Side-chain recognition between a nanobody and ribonuclease VapC

The starting design was a nanobody of 120 residues, modelled against the ribonuclease VapC from Pseudomonadota. Residues are numbered sequentially along each chain shown, rather than by an antibody scheme.

Target sequence: MYLIDTNIIIYHLANMPQAVYFLDNHRNQLAISTITVAEVLSFPMNDETLATMHRFLEDNFTWLDVSRDIVLKTAEIRRQKKTKTPDALIAATALQHGLILVSRNEKDFKHLPLKLINPMGN

Starting nanobody: EVQLVESGGGLVQPGGSLRLSCAASGFDIRGYTMAWFRQAPGKEREFVAESYFGDVTNYGASVVGRFTMSRDDSKNTVYLQMNSLRAEDTAVYYCAARELVSDSDDFDYWGQGTLVTVSS

Folding the sequences together gives this model.
Amino acid sequence: MYLIDTNIIIYHLANMPQAVYFLDNHRNQLAISTITVAEVLSFPMNDETLATMHRFLEDNFTWLDVSRDIVLKTAEIRRQKKTKTPDALIAATALQHGLILVSRNEKDFKHLPLKLINPMGN
Amino acid sequence: EVQLVESGGGLVQPGGSLRLSCAASGFDIRGYTMAWFRQAPGKEREFVAESYFGDVTNYGASVVGRFTMSRDDSKNTVYLQMNSLRAEDTAVYYCAARELVSDSDDFDYWGQGTLVTVSS
């Protein structure tokens, strides 16, 4: 199962081929943090696009709440290396659930003991 | 290598129209906020328009209702249709690009500009 970061969802919304291909090829294996849902649905969109995106997230992803254990792990990650809270929350979610993290942002995660895939290439 | 190349500038009479193009290479505009700025002689650079997702477009107050920004993702190109031109629209027009998911408000890439002159 794959935990999908905000930037990959945004690239899918923008119809970037690499993001579209990855998500299409791994249907039913996709998870998303509720923090990521908040970030995606906060992006400026018209009402029709917003409704479509909300349904897309509900229909195609397993939603993972931010638990107390994830919060404590987030704090540990941030003590070890300066990391923005949303990034640390997503990394902690991947570690706690044993998921492969899918993100464009390789720099902020490569020091952690998690598996990372960047479908956008660098 | 990343390039933004503006074209379509020129001399036009007040009330006339021009269409500017900005051809992008080295990156896919779908992953970017694309924008137009302008700078008149002796003035600060002014925001004109921006577009992302193709369906979200914002305009500067001085051009709303007269200018229309569009994009053709298949050609990796953005356009600025300028109607009802006025002398105050005389400026060098710049195309700019910023990643959609950037944590900065700054534009990473800029074109060289194309001159628009509105004169009798």
């Amino acid at each position: 199962m794959y935990l999908i970061d905000t930037n990959i969802i945004i690239y899918h919304l923008a119809n970037m081929p690499q993001a579209v291909y990855f998500l299409d090829n791994h249907r039913n294996q996709l998870a998303i943090s509720t923090i990521t849902v908040a970030e995606v649905l906060s992006f400026p969109m018209n009402d029709e696009t917003l409704a479509t995106m909300h349904r897309f997230l509900e229909d195609n992803f397993t939603w993972l709440d931010v638990s107390r254990d994830i919060v404590l792990k987030t704090a540990e990650i941030r003590r070890q290396k300066k990391t923005k809270t949303p990034d640390a929350l997503i990394a902690a979610t991947a570690l706690q659930h044993g998921l492969i993290l899918v993100s464009r942002n390789e720099k902020d995660f490569k020091h952690l003991p998690l598996k990372l895939i960047n479908p956008m290439g660098n | 290598e990343v390039q933004l190349v503006e074209s379509g500038g020129g001399l036009v009479q007040p009330g006339g129209s021009l269409r500017l193009s900005c051809a992008a290479s080295g990156f896919d505009i779908r992953g970017y906020t694309m924008a137009w700025f302008r700078q008149a002689p002796g003035k600060e650079r002014e925001f004109v328009a921006e577009s992302y997702f193709g369906d979200v477009t914002n305009y500067g107050a001085s051009v709303v209702g007269r200018f229309t920004m569009s994009r053709d993702d298949s050609k990796n190109t953005v356009y600025l249709q300028m109607n009802s031109l006025r002398a105050e629209d005389t400026a060098v027009y710049y195309c700019a690009a910023r990643e959609l998911v950037s944590d900065s408000d700054d534009f990473d890439y800029w074109g060289q500009g194309t001159l628009v002159t509105v004169s009798s």

All three binding loops met the target. In CDR1, Asp28 lay against the target's Met16, while Arg30 hydrogen-bonded to the backbone of Asn15 and rested on Pro17. In CDR2, Tyr52 covered the target's Phe43 and Pro44, and Phe53 occupied a hydrophobic patch formed by Ile10, Leu13, Ala14 and Phe43. In CDR3, Leu100 met the target's Ile10 and Phe43, and Val101 sat against the helical residues Asn7, Ile10 and Tyr11. Glu99 and Asp103 of the same loop formed salt bridges with the target's Arg104 and Lys84, respectively.

Nothing was measured in a laboratory: both the structures and the effect of each change were computed. Each candidate was made from, and compared with, the best design so far, called the reference. Substitutions always refer to the nanobody.

The first candidate, D28T with D55G, was predicted to be very harmful. Asp28 had rested on the target's Met16, and Asp55 in CDR2 had only grazed Asn46. The candidate could not be placed reliably on the target, so the loss could not be traced to either substitution.

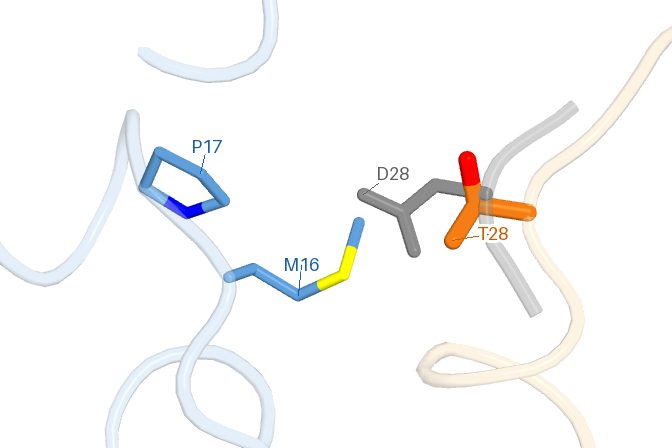
D28T beside the target's Met16 and Pro17, with the old side chain gray, the new one orange and target residues blue. Only one of the repeated predictions is pictured each time, with dashes for its possible hydrogen bonds; some don't hold up in repeat predictions, and the text doesn't count them.

R30L with V56A was predicted to impair binding. Leucine cannot offer the side-chain hydrogen bond that Arg30 made to the target's Asn15 backbone, and alanine shortened a CDR2 residue at the edge of Pro44 and Met45. The missing bond was a plausible cause, but no dependable pose emerged to support it.

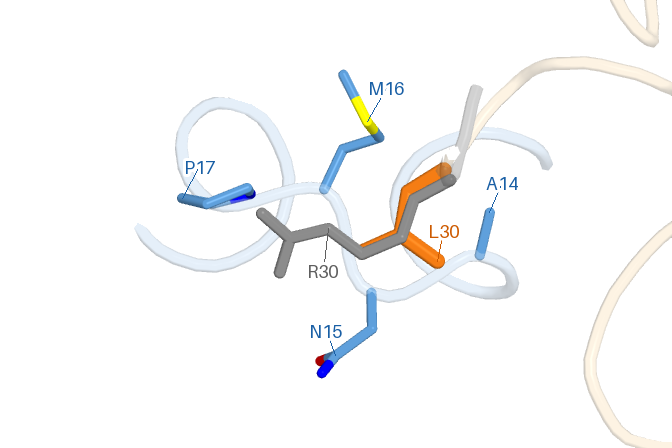
R30L, laid onto the earlier design's pose, near the target's Asn15, Met16 and Pro17.

Together, D55G, T57V, N58S and E99D were predicted to be harmless but no improvement, and were not kept. None of the three new CDR2 residues held a steady contact. The shorter Asp99 preserved the salt bridge to the target's Arg104 and added a hydrogen bond to Tyr11. The tolerance of Gly55 here cast some suspicion on D28T in the first candidate.

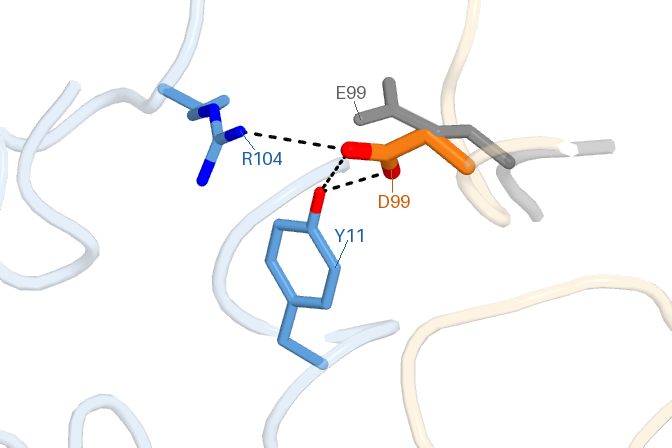
E99D with the target's Tyr11 and Arg104.

L100K alone brought a large predicted loss. Leu100 had lain on the target's Ile10 and Phe43, and with lysine the complex had no well-defined arrangement. A charged amine is costly to withdraw from water, and these nonpolar neighbors probably offered nothing in return.

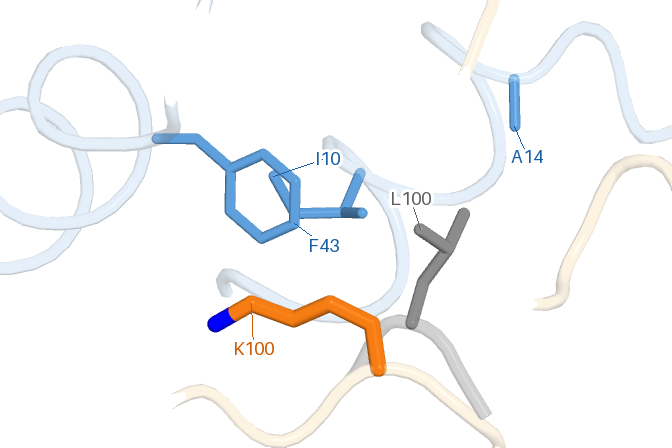
L100K, laid onto the earlier design's pose, near the target's Ile10, Ala14 and Phe43.

The combination of G31Y, Y52D, F53P and D55G was predicted to impair binding severely. It stripped CDR2 of both rings that met the target's Phe43, and put a bulky group into CDR1 where Gly31 had skimmed Tyr11 and Met16. Lost hydrophobic cover or crowding could have been responsible, but the pose was too uncertain to say.

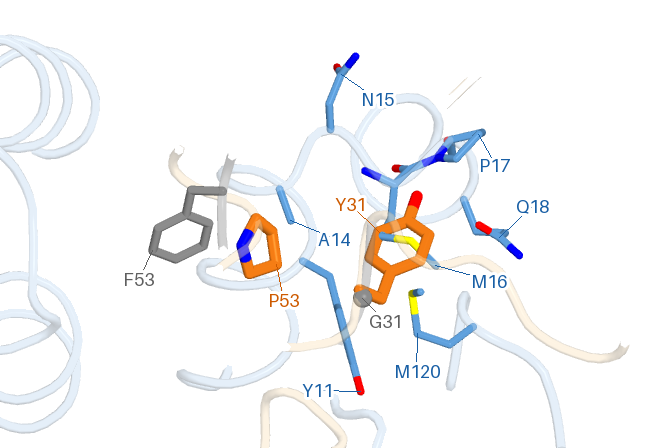
G31Y and F53P, laid onto the earlier design's pose, with target residues including Tyr11, Ala14 and Met16.

For R30W with V56I, the prediction was a large loss. Tryptophan replaced the flexible arginine that reached the target's Asn15 backbone, while isoleucine added bulk near Pro44 and Met45. Again no reliable pose was found. Both candidates lacking Arg30 had fared poorly, although both also altered the nanobody's Val56.

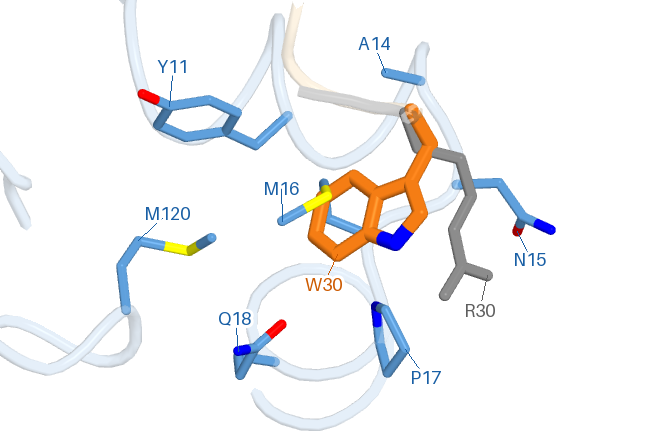
R30W, laid onto the earlier design's pose, with target residues including Asn15, Met16 and Pro17.

E50G with E99N was predicted to be helpful, and this candidate became the reference. Position 50 in CDR2 had no steady contact before or after. Asn99 gave up the salt bridge to the target's Arg104 and only brushed Tyr11. Elsewhere, the nanobody's Val56 and Asn58 settled onto the target's Pro44, while Phe53 slipped off Ile10. The gain may have reflected this reseating of CDR2, and neither substitution could be credited alone.

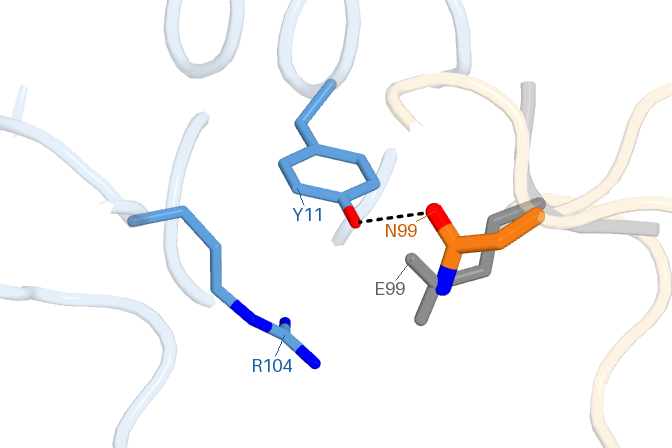
E99N with the target's Tyr11 and Arg104.

T57V was predicted to be neutral and was not retained. Threonine and valine are similar in shape, and each made only glancing contact with the target's Pro44, so the hydroxyl apparently mattered little.

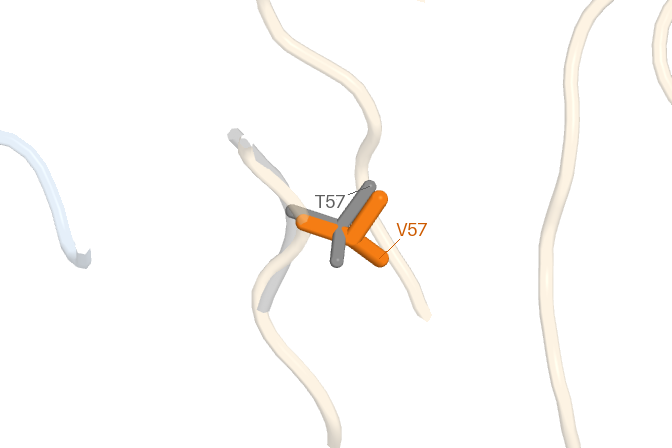
T57V, with no target residue close enough to be drawn.

A predicted loss followed from F53V. Valine still reached the target's Leu13 and Ala14, but not Phe43. The nanobody's Tyr52 also came away from Phe43 and Pro44, and its Asn58 from Pro44. A new backbone hydrogen bond between its Gly54 and the target's Asn46 evidently did not compensate.

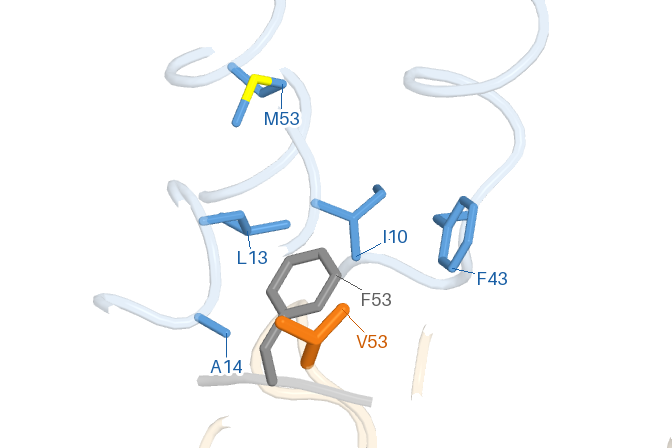
F53V with target residues including Ile10, Leu13, Ala14 and Phe43.

F53A was predicted to be harmful. Of the target's Leu13, Ala14 and Phe43, alanine kept only Ala14. Once more the nanobody's Tyr52 left Phe43 and its Asn58 left Pro44, suggesting that the ring at position 53 both filled the patch and supported the rest of the loop.

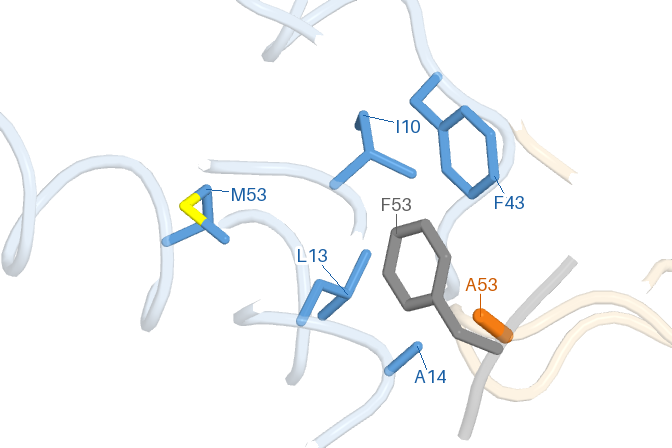
F53A with target residues including Ile10, Leu13, Ala14 and Phe43.

F53W was predicted to improve binding and was carried into the reference. Tryptophan kept the contacts with the target's Leu13, Ala14 and Phe43 and regained Ile10. Read alongside valine and alanine, this isolated substitution implied that the patch rewarded a broad nonpolar surface able to span it.

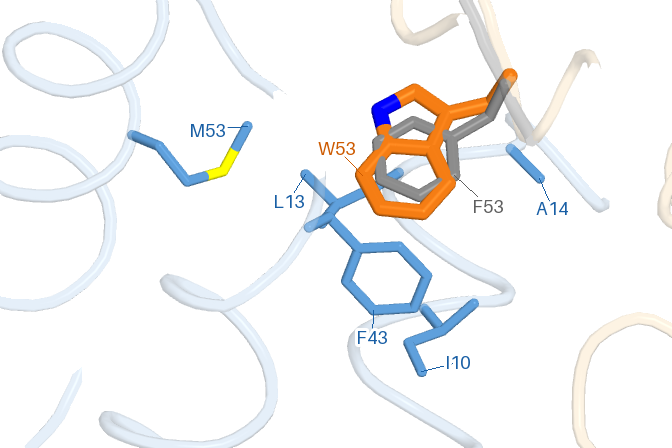
F53W with target residues including Ile10, Leu13, Ala14 and Phe43.

N58R was predicted to be strongly harmful. Asn58 had lain against the target's Pro44, whereas arginine scarcely reached it. That small change in contact did not readily explain so large an effect.

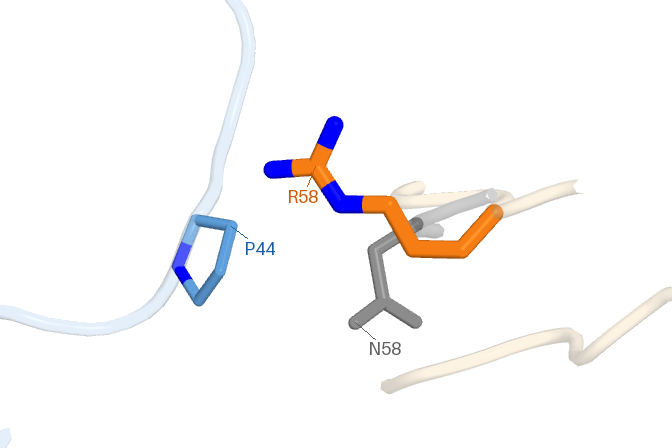
N58R beside the target's Pro44.

G50E, T57V, N58R and F107Y together gave a predicted gain, and all four entered the reference. This time Arg58 did rest on the target's Pro44. Val57 remained marginal, and neither the restored Glu50 nor Tyr107 in CDR3 had a steady target contact. The effect of arginine thus appeared to depend on the rest of the nanobody. Glu50 may have balanced its charge or helped position it, but no candidate isolated that effect.

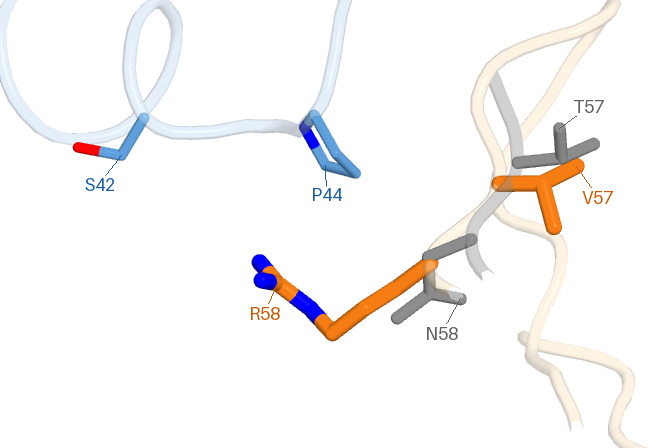
N58R and T57V with the target's Ser42 and Pro44.

The candidate bearing Y52D, D55H, V101I and D103Y showed a large predicted loss. It removed the ring over the target's Phe43 and Pro44 and the carboxylate paired with Lys84. It also enlarged the valine against Asn7, Ile10 and Tyr11 and altered a peripheral position near Asn46 and Thr49. Replacing Asp103 removed a like-charge approach to the target's Asp87, but any benefit was hidden, and the pose was unresolved.

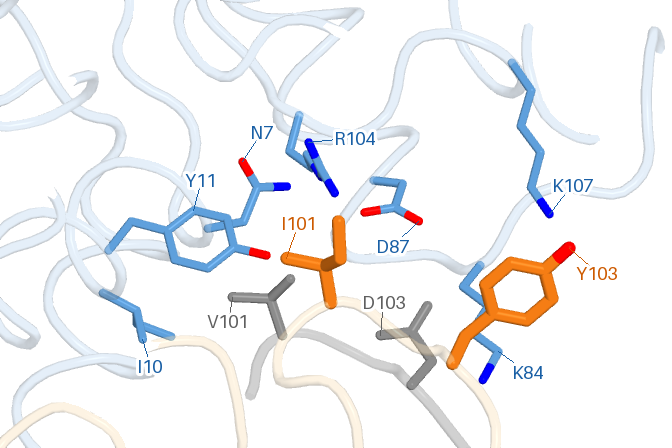
V101I and D103Y, laid onto the earlier design's pose, with target residues including Ile10, Tyr11, Lys84 and Asp87.

G31L with V101I was predicted to impair binding greatly. Leu31 pressed on the target's Tyr11 and Met16, which glycine had only skimmed. Ile101 kept Asn7 but exchanged Ile10 and Tyr11 for Arg104, and the nanobody's Asp103 no longer lay close to the target's Asp87. The added bulk on either side of Tyr11 may have displaced CDR3 from its seat on the helix.

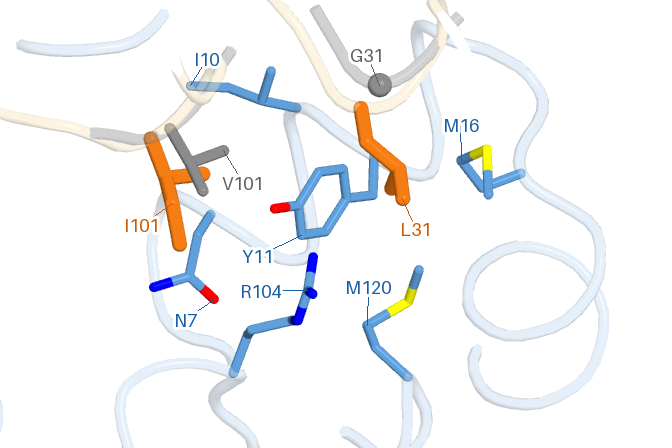
V101I and G31L with target residues including Asn7, Ile10, Tyr11, Met16 and Arg104.

D28S, W53F, N99D and D106E were jointly predicted to be very harmful. Positions 28 and 106 had no steady contact before or after. Asp99 kept the hydrogen bond that Asn99 by then made to the target's Tyr11 and restored the Arg104 salt bridge, while the nanobody's Arg30 gained contact with Met16. Phe53, however, fell short of the target's Ile10. This agreed with the earlier preference for tryptophan, although the other substitutions may have contributed.

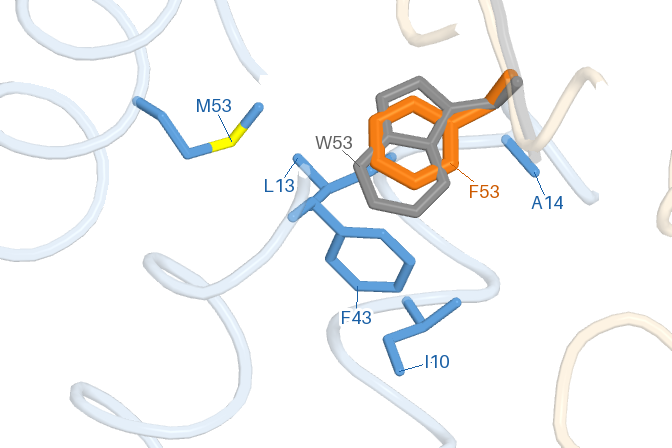
W53F with target residues including Ile10, Leu13, Ala14 and Phe43.

G31D with R58L produced a large predicted loss. Asp31 lay against the target's Met16, and Leu58 kept the contact with Pro44. A carboxylate beside a nonpolar methionine could have been costly, as could the loss of arginine's charge, but the contacts did not settle the matter.

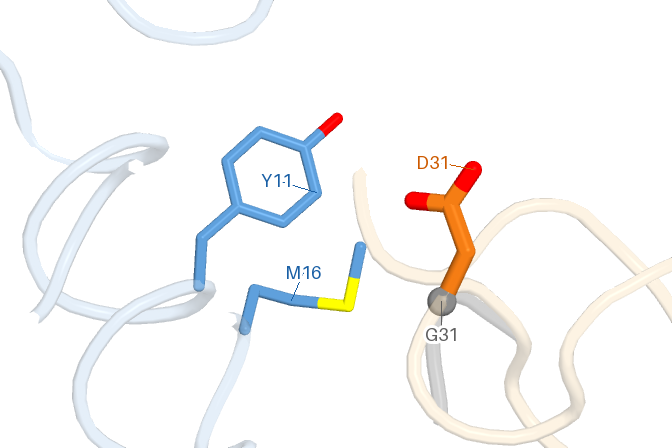
G31D with the target's Tyr11 and Met16.

The best design overall was therefore the reference formed by G50E, T57V, N58R and F107Y. It differed from the start by F53W, T57V, N58R, E99N and F107Y, position 50 having returned to glutamate. Its predicted binding was far better than that of the start, although its modelled interface was only moderately certain.

Final nanobody: EVQLVESGGGLVQPGGSLRLSCAASGFDIRGYTMAWFRQAPGKEREFVAESYWGDVVRYGASVVGRFTMSRDDSKNTVYLQMNSLRAEDTAVYYCAARNLVSDSDDYDYWGQGTLVTVSS

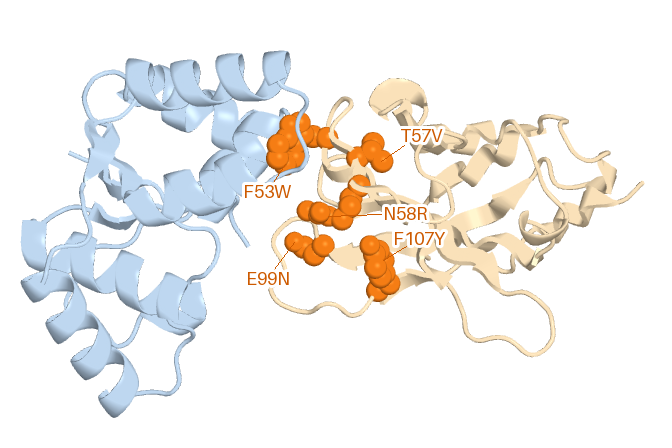
The final complex, with the target pale blue, the nanobody pale orange and side chains that differ from the start as orange spheres.

The predictions favored, most clearly, a large aromatic side chain at position 53, with tryptophan spanning the target's Ile10, Leu13, Ala14 and Phe43, and a nonpolar Leu100 against Ile10. Less directly, they favored Tyr52 over the target's Phe43 and Pro44, and a compact Val101 against Asn7, Ile10 and Tyr11. Val56 and Arg58 completed the cover of Pro44, though arginine was favored only with its accompanying substitutions. At the rim, the preferred design kept Arg30 for the target's Asn15 backbone, Asn99 for Tyr11 and Asp103 for Lys84, while the salt bridge to Arg104 appeared dispensable. The predictions argued against small residues at position 53 and lysine at position 100 and, on the evidence of combined substitutions only, against aspartate at 52, isoleucine at 101 and added bulk or charge in place of Gly31.